# Editing an antibody Fv against a DUF2922 protein

A phenylalanine flanked by isoleucine and threonine marks a loop of the DUF2922 domain-containing protein from Negativicutes. This loop, with a neighbouring helix and strands, forms the site for the antibody Fv examined here. Every complex is a computed model, and every effect on binding is predicted from such models rather than measured.

Target sequence: MAKTLEMVFRNTSGKEVTLNVADPKENLTLAEVKVIMQDIVAKNIFTSKTGDFAQVVEARMTSKDTAVLA

Starting Fv: VH: QVQLQQSGPRLVRPSQTLSLTCAISGDSVSSSTALWSWIRQSPSRGLEWLGRTKLGSRREDDYAVSVKSRITVNPDTSRNQFTLQLNSVTPEDTALYYCARLDPDIETLNLAFDYWGQGTLVTVSS VL: QSALTQPASVSGSPGQSITISCTGTSSDVDLFIGISWYQQHPDKAPKVLLYEVSKRPSGVSSRFSGSKSGNTASLTISGLQAEDQADYHCSSFDLSRGIVFGGGTKLTVL

Predicted complex (target, then binder):
Amino acid sequence: MAKTLEMVFRNTSGKEVTLNVADPKENLTLAEVKVIMQDIVAKNIFTSKTGDFAQVVEARMTSKDTAVLA
Amino acid sequence: QVQLQQSGPRLVRPSQTLSLTCAISGDSVSSSTALWSWIRQSPSRGLEWLGRTKLGSRREDDYAVSVKSRITVNPDTSRNQFTLQLNSVTPEDTALYYCARLDPDIETLNLAFDYWGQGTLVTVSS
Amino acid sequence: QSALTQPASVSGSPGQSITISCTGTSSDVDLFIGISWYQQHPDKAPKVLLYEVSKRPSGVSSRFSGSKSGNTASLTISGLQAEDQADYHCSSFDLSRGIVFGGGTKLTVL
Repeated sequence: MAKTLEMVFRNTSGKEVTLNVADPKENLTLAEVKVIMQDIVAKNIFTSKTGDFAQVVEARMTSKDTAVLA
Repeated sequence: QVQLQQSGPRLVRPSQTLSLTCAISGDSVSSSTALWSWIRQSPSRGLEWLGRTKLGSRREDDYAVSVKSRITVNPDTSRNQFTLQLNSVTPEDTALYYCARLDPDIETLNLAFDYWGQGTLVTVSS
Repeated sequence: QSALTQPASVSGSPGQSITISCTGTSSDVDLFIGISWYQQHPDKAPKVLLYEVSKRPSGVSSRFSGSKSGNTASLTISGLQAEDQADYHCSSFDLSRGIVFGGGTKLTVL
């Protein structure tokens, strides 16, 4: 089962930008991820083509299962 | 096409300040995205990120906890370069020092240092 | 004490495949993201081989491939060649420490 952590930010231009983490570590909680995202914004670590990250929007975990039908 | 050229002294005495310069060609220190970084390498600690400056829309600097009280990384837009200043050095600061560019691409999570200076071996000794 | 653990050395013969691991500790690496691999020949600066686990910059041979499972990333070099003899470093982004590097792995080609 493949998991992706999607961290959605809004930049200074008002656009949403998503940071995707494949196969994140086990047992991440929403609270832990939100703190990490707030630190990313506060430290100004990343920027996008249309501006710096300005606020946390949401975090979500996407799971994908593929089954062979025999 | 981007080149980073280092300069600075190779011998520094204990308690003095280590100062190194990294001159940039093919890019601007004023890049809105690039993190202009210093990394050192020693046999005992391997590669060790020290800190970086980012000019962007607002200047942000970040430093490794191990050196945070002693380090400054300064951009110089007029000369298109950035400097490392490490205060109060000891023999444990003896290392090969590199400057490097990290120009992150969030969509691909490219967080690699893609261009490096040639390295400056700095010895801290009395 | 490194937040990323690599074997100190690995060896292989020309034509073989080898794999180098890079493991982040759960207490020291928040998200284990931005995994990059560098090749460093003696007296040279590191050169990026892979970024974000498996992506190759232009000009890097397809003999270099990468994967990740949980907190362990792997670099695989297929069809080993003499010029692959070098040091290999992994790195990861960590919010509390910035960019962290593994201790490095010396690859010897026999």

Antibody residues carry HC (heavy chain) or LC (light chain), and unprefixed residues belong to the target. Numbering is sequential along each chain. Each mutant is built on and compared with the current lead, initially the starting Fv.

## HC P104L

HC Pro104, in CDR-H3, only grazes Ile45. Replacing it with leucine is predicted to be binding-neutral. The leucine rests against Phe46 and HC Ile106 gains a backbone hydrogen bond with Thr47, but LC Gly70 loses its bond to Desired Asp23, so the changes may cancel.

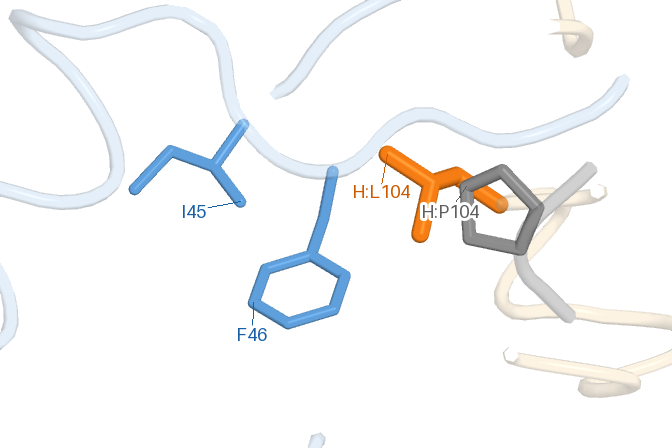
HC P104L, with the old side chain gray, the new one orange, and target Ile45 and Phe46 blue. The close-ups each come from a single predicted structure, whose polar contacts are dashed; the discussion ignores those that don't recur across predictions.

## HC L35V

HC Leu35, in CDR-H1, also brushes Ile45. The valine mutant is expected to bind about as tightly as the current lead. The shorter side chain makes no lasting contact, and the leucine probably offers little to lose.

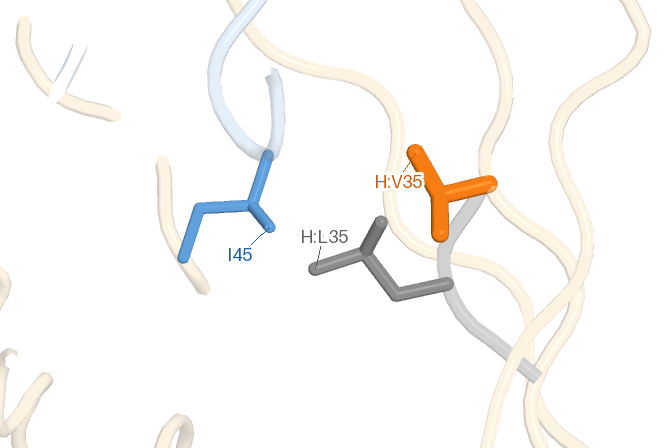
HC L35V with target Ile45.

## HC R58L

HC Arg58, in CDR-H2, just reaches Asn44. For predicted binding, the change to leucine is inconsequential. Leucine stays clear of the target, while HC Arg59 replaces HC Glu60 against Asn44, suggesting that neighbours can cover this spot.

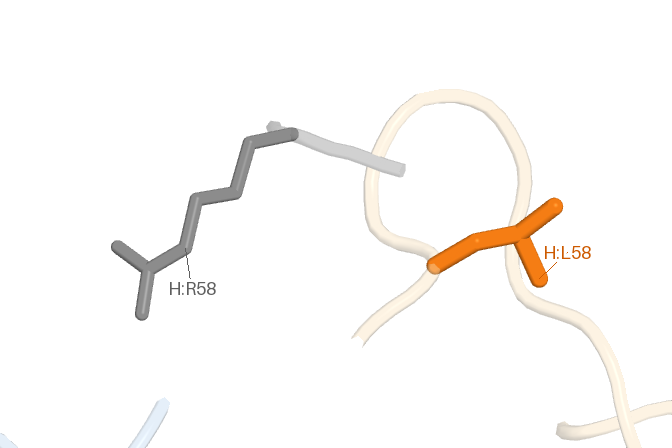
HC R58L, with the old binder laid onto the new pose.

## HC I106M

HC Ile106, in CDR-H3, lies against Leu19 and Phe53. With methionine there, the modelled interaction is essentially unaffected. Methionine keeps both partners, so this hydrophobic patch seems to accept either a branched or a flexible nonpolar side chain.

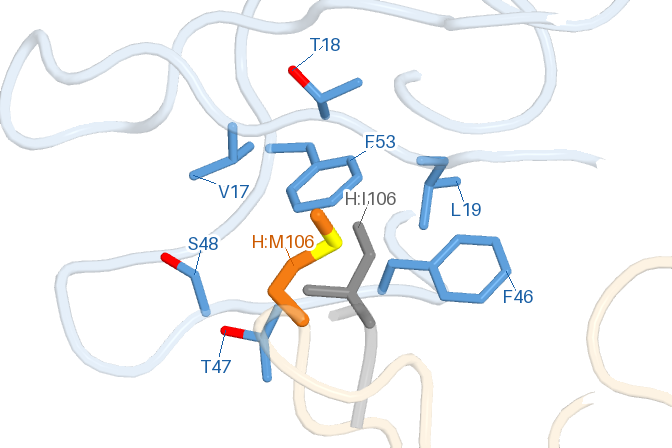
HC I106M among target residues including Leu19, Phe46 and Phe53.

## HC K54I + HC P104W

HC Lys54, in CDR-H2, touches Thr47 and forms a salt bridge with Asp52, while HC Pro104 skims Ile45. Isoleucine and tryptophan, respectively, are together computed to be binding-neutral. The isoleucine leaves the target and the tryptophan meets Phe46, which HC Leu111 releases. HC Arg59 takes over Thr47 and the salt bridge, possibly masking the loss of the lysine.

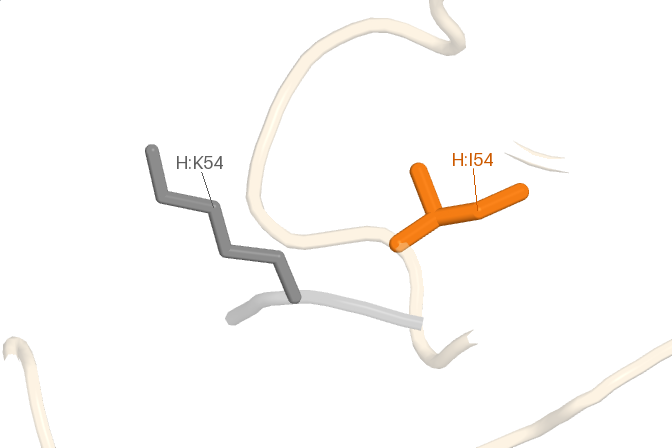
HC K54I, with the old binder superimposed on the new pose.

## HC P104S

Serine now replaces HC Pro104 and its faint contact with Ile45. Taken alone, this mutant is predicted to bind more tightly, and it becomes the current lead.

HC Ser104 hydrogen-bonds to the Ile45 backbone and pairs backbone to backbone with Thr47. Next door, HC Asp105 gains a salt bridge with Lys49. Proline lacks a backbone NH, but leucine and tryptophan both supply one without evident benefit. The likely advantage is therefore serine's small, polar side chain, which suits a close approach to the target's main chain.

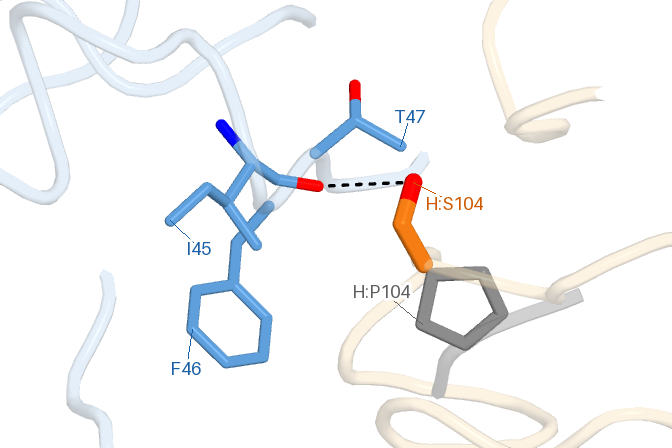
HC P104S with target Ile45, Phe46 and Thr47.

## HC E107F + HC L111Q

In CDR-H3, HC Glu107 leans on Lys49, and HC Leu111 covers Ile45 and Phe46. For predicted binding, changing them to phenylalanine and glutamine is harmful. The pose shifts: the phenylalanine meets Val17, the glutamine finds no stable partner, and CDR-H2 loses hydrogen bonds to the Lys43 and Asn44 backbone. Removing a nonpolar cover from Ile45 and Phe46 is a plausible cause, though either edit could be responsible.

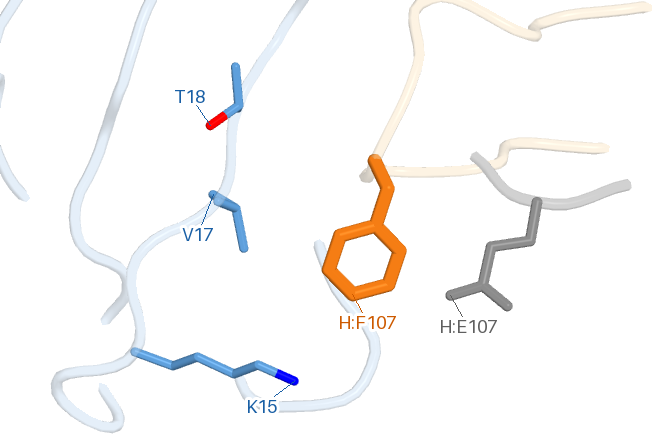
HC E107F near target Lys15, Val17 and Thr18, with the old binder laid onto the new pose.

## HC R58Y

In the current lead, HC Arg58 hydrogen-bonds to the Val41 backbone and touches Asn44. With tyrosine in its place, binding is expected to be largely unaffected. Tyrosine holds neither contact. As with the earlier leucine, the arginine appears dispensable.

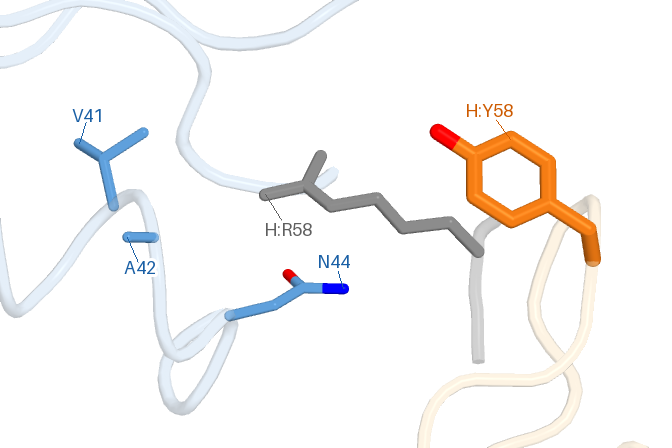
HC R58Y with target Val41, Ala42 and Asn44.

## HC R59W + LC D30G

HC Arg59, in CDR-H2, has no persistent target contact, whereas LC Asp30, in CDR-L1, forms a salt bridge with Lys25. Their change to tryptophan and glycine is a predicted gain for binding, and both edits join the current lead.

Neither new residue engages the target steadily. Elsewhere, HC Glu60 hydrogen-bonds to Asn44, HC Asp105 meets Ser48 and HC Glu107 bonds to the Lys49 backbone, while HC Ser57 and HC Arg58 lose contacts. The benefit seems indirect and cannot be assigned to either edit.

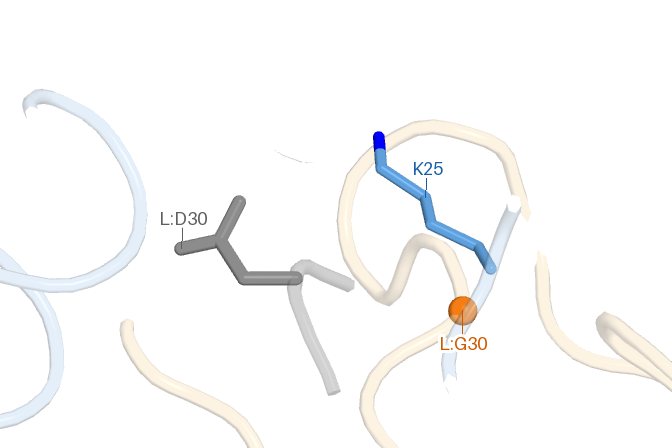
LC D30G near target Lys25, with the old binder superimposed on the new pose.

## HC E107Q

HC Glu107 now lies along Lys49 and bonds to its backbone. In the model, the glutamine mutant may well bind as tightly as the current lead. Both contacts persist, which suggests that they need no negative charge.

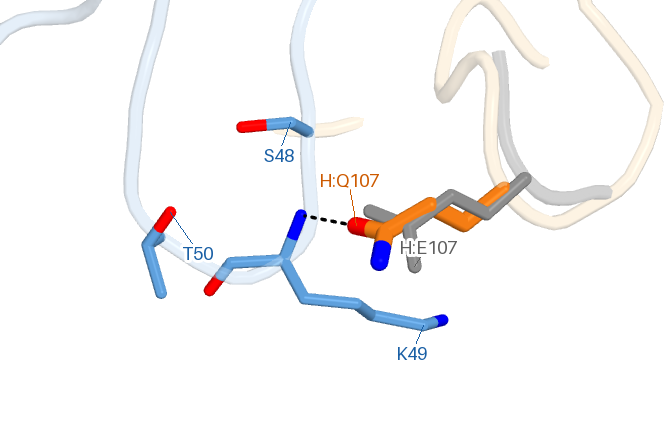
HC E107Q with target Ser48, Lys49 and Thr50.

## HC N110V

HC Asn110, in CDR-H3, sits at the fringe of Leu19 and Phe46. For computed binding, valine here is inconsequential. It touches them just as lightly, probably too lightly for its hydrophobicity to count.

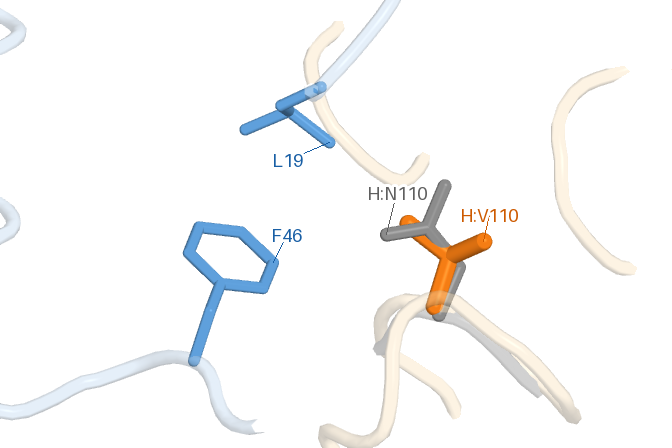
HC N110V with target Leu19 and Phe46.

## LC D94V

LC Asp94, in CDR-L3, has no regular partner on the target. With valine there, the interaction is predicted to be favoured, and the edit is carried forward.

Valine itself only grazes Asp39, but its neighbours engage the target helix. LC Phe93 meets Asp39, LC Leu95 reaches Val35, and the LC Ser96 backbone hydrogen-bonds to Asp39. Removing a negative charge near Asp39 may let the loop settle closer, apparently outweighing the lost salt bridge between HC Asp105 and Lys49.

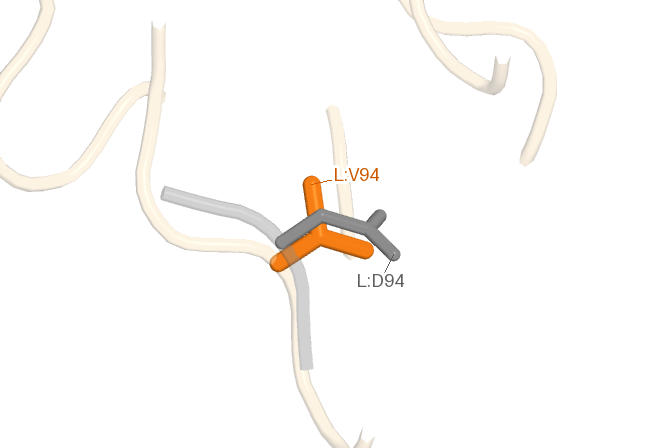
Close-up of LC D94V.

## HC E107D + HC N110L

HC Glu107 holds Lys49, and HC Asn110 lightly touches Leu19 and Phe46. Substituting aspartate and leucine is a predicted loss for binding. Aspartate keeps the Lys49 contacts, leucine makes no firm contact, and HC Asp105 and LC Leu31 release Ser48 and Pro24, respectively. These modest changes do not clearly explain the result or single out either edit.

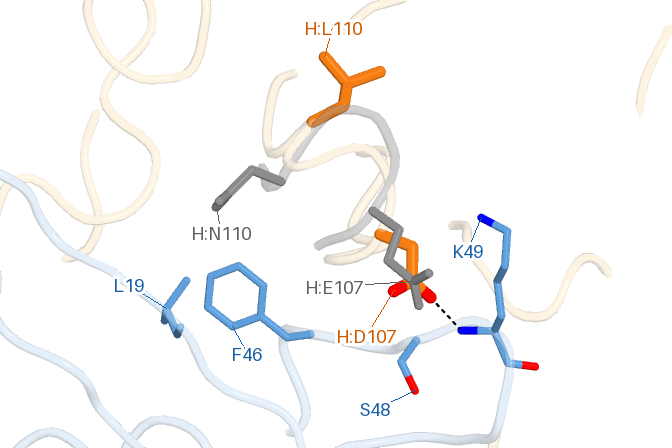
HC E107D + HC N110L with target Leu19, Phe46, Ser48 and Lys49.

## LC L95F

LC Leu95, in CDR-L3, rests on the helix at Val35, Ile36 and Asp39. The phenylalanine mutant is modelled to bind about as tightly as the current lead. The ring covers the same residues, so extra bulk seems to add little.

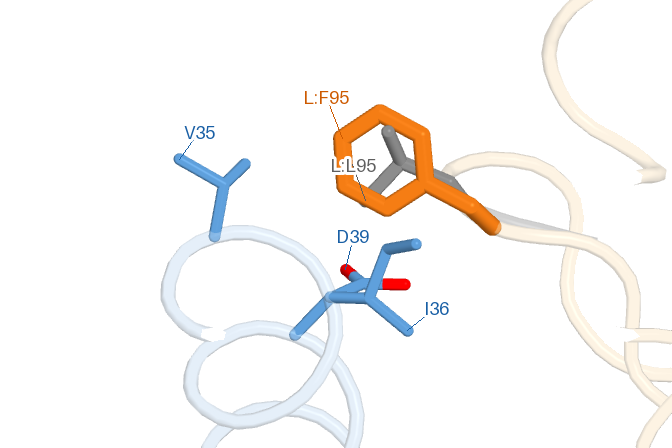
LC L95F with target Val35, Ile36 and Asp39.

## HC S104I + HC E107I

HC Ser104 bonds to the backbone of Ile45 and Thr47, and HC Glu107 to that of Lys49. For predicted binding, isoleucine at both positions is severely harmful. The complex cannot be modelled reliably, so new contacts are unknown. Branched nonpolar side chains may disrupt the hydrogen bonding along the target loop, but each edit's share is unresolved.

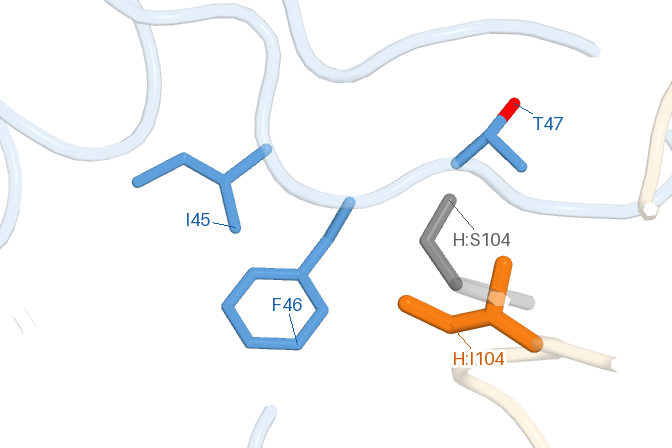
HC S104I with target Ile45, Phe46 and Thr47.

## HC D105M + LC F93T

HC Asp105, in CDR-H3, contacts Thr47 and Ser48, while LC Phe93, in CDR-L3, spans Asp39, Ile40 and Ile45. With methionine and threonine in their places, the interaction is expected to be disfavoured. Methionine keeps the old partners and adds Lys49, whereas threonine scarcely reaches Ile45. Loss of the aromatic ring is the likelier cause, although no mutant isolates it.

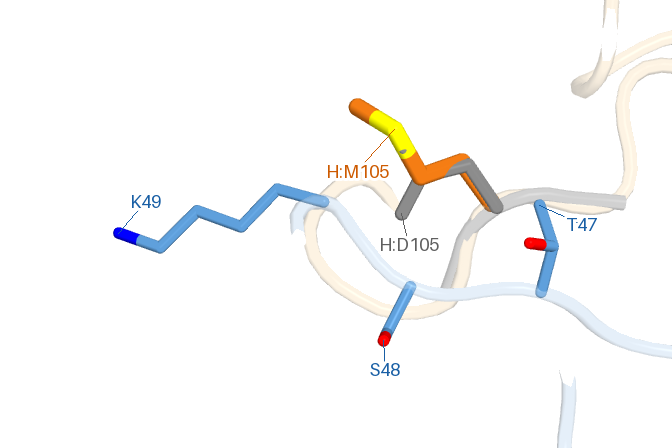
HC D105M with target Thr47, Ser48 and Lys49.

## HC R59W + HC P104S + LC D30G + LC D94V

The best design carries these edits. It is predicted to bind far better than the starting Fv, with a confidently modelled interface.

Final Fv: VH: QVQLQQSGPRLVRPSQTLSLTCAISGDSVSSSTALWSWIRQSPSRGLEWLGRTKLGSRWEDDYAVSVKSRITVNPDTSRNQFTLQLNSVTPEDTALYYCARLDSDIETLNLAFDYWGQGTLVTVSS VL: QSALTQPASVSGSPGQSITISCTGTSSDVGLFIGISWYQQHPDKAPKVLLYEVSKRPSGVSSRFSGSKSGNTASLTISGLQAEDQADYHCSSFVLSRGIVFGGGTKLTVL

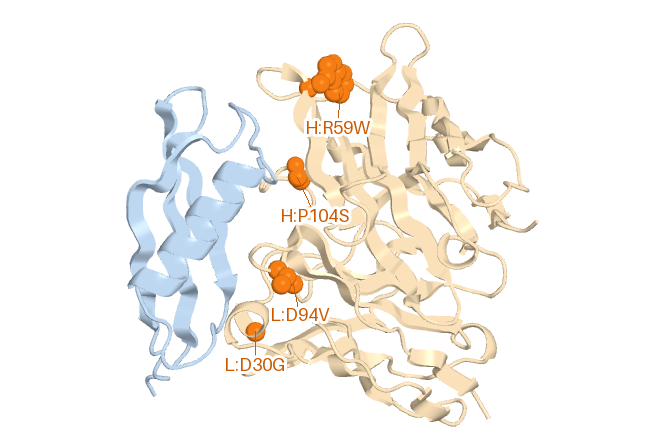
The final complex, with the target pale blue, the binder pale orange, and side chains that differ from the start as orange spheres.

## What the target asks of a binder

The predictions favour hydrogen bonds to the target backbone from Lys43 to Lys49. Serine is the best residue tried at HC 104, and either glutamate or glutamine serves at HC 107. HC Arg52, HC Lys54 and HC Glu60 extend this polar network around Lys43, Asn44 and Asp52.

They also favour substantial nonpolar side chains around that network: isoleucine or methionine at HC 106 for Phe53, HC Leu111 and LC Ile33 for Phe46, and LC Phe93 between Ile40 and Ile45. Along the helix, leucine or phenylalanine suits LC 95, and valine is preferred to aspartate at LC 94. HC Trp59 and LC Gly30 are supported only as a pair.

The models offer little reward for the single edits tried at HC 35, 58 and 110. They argue against combinations that put small or polar residues at LC 93 or HC 111, against aspartate at HC 107 with leucine at HC 110, and most strongly against isoleucine at both HC 104 and HC 107.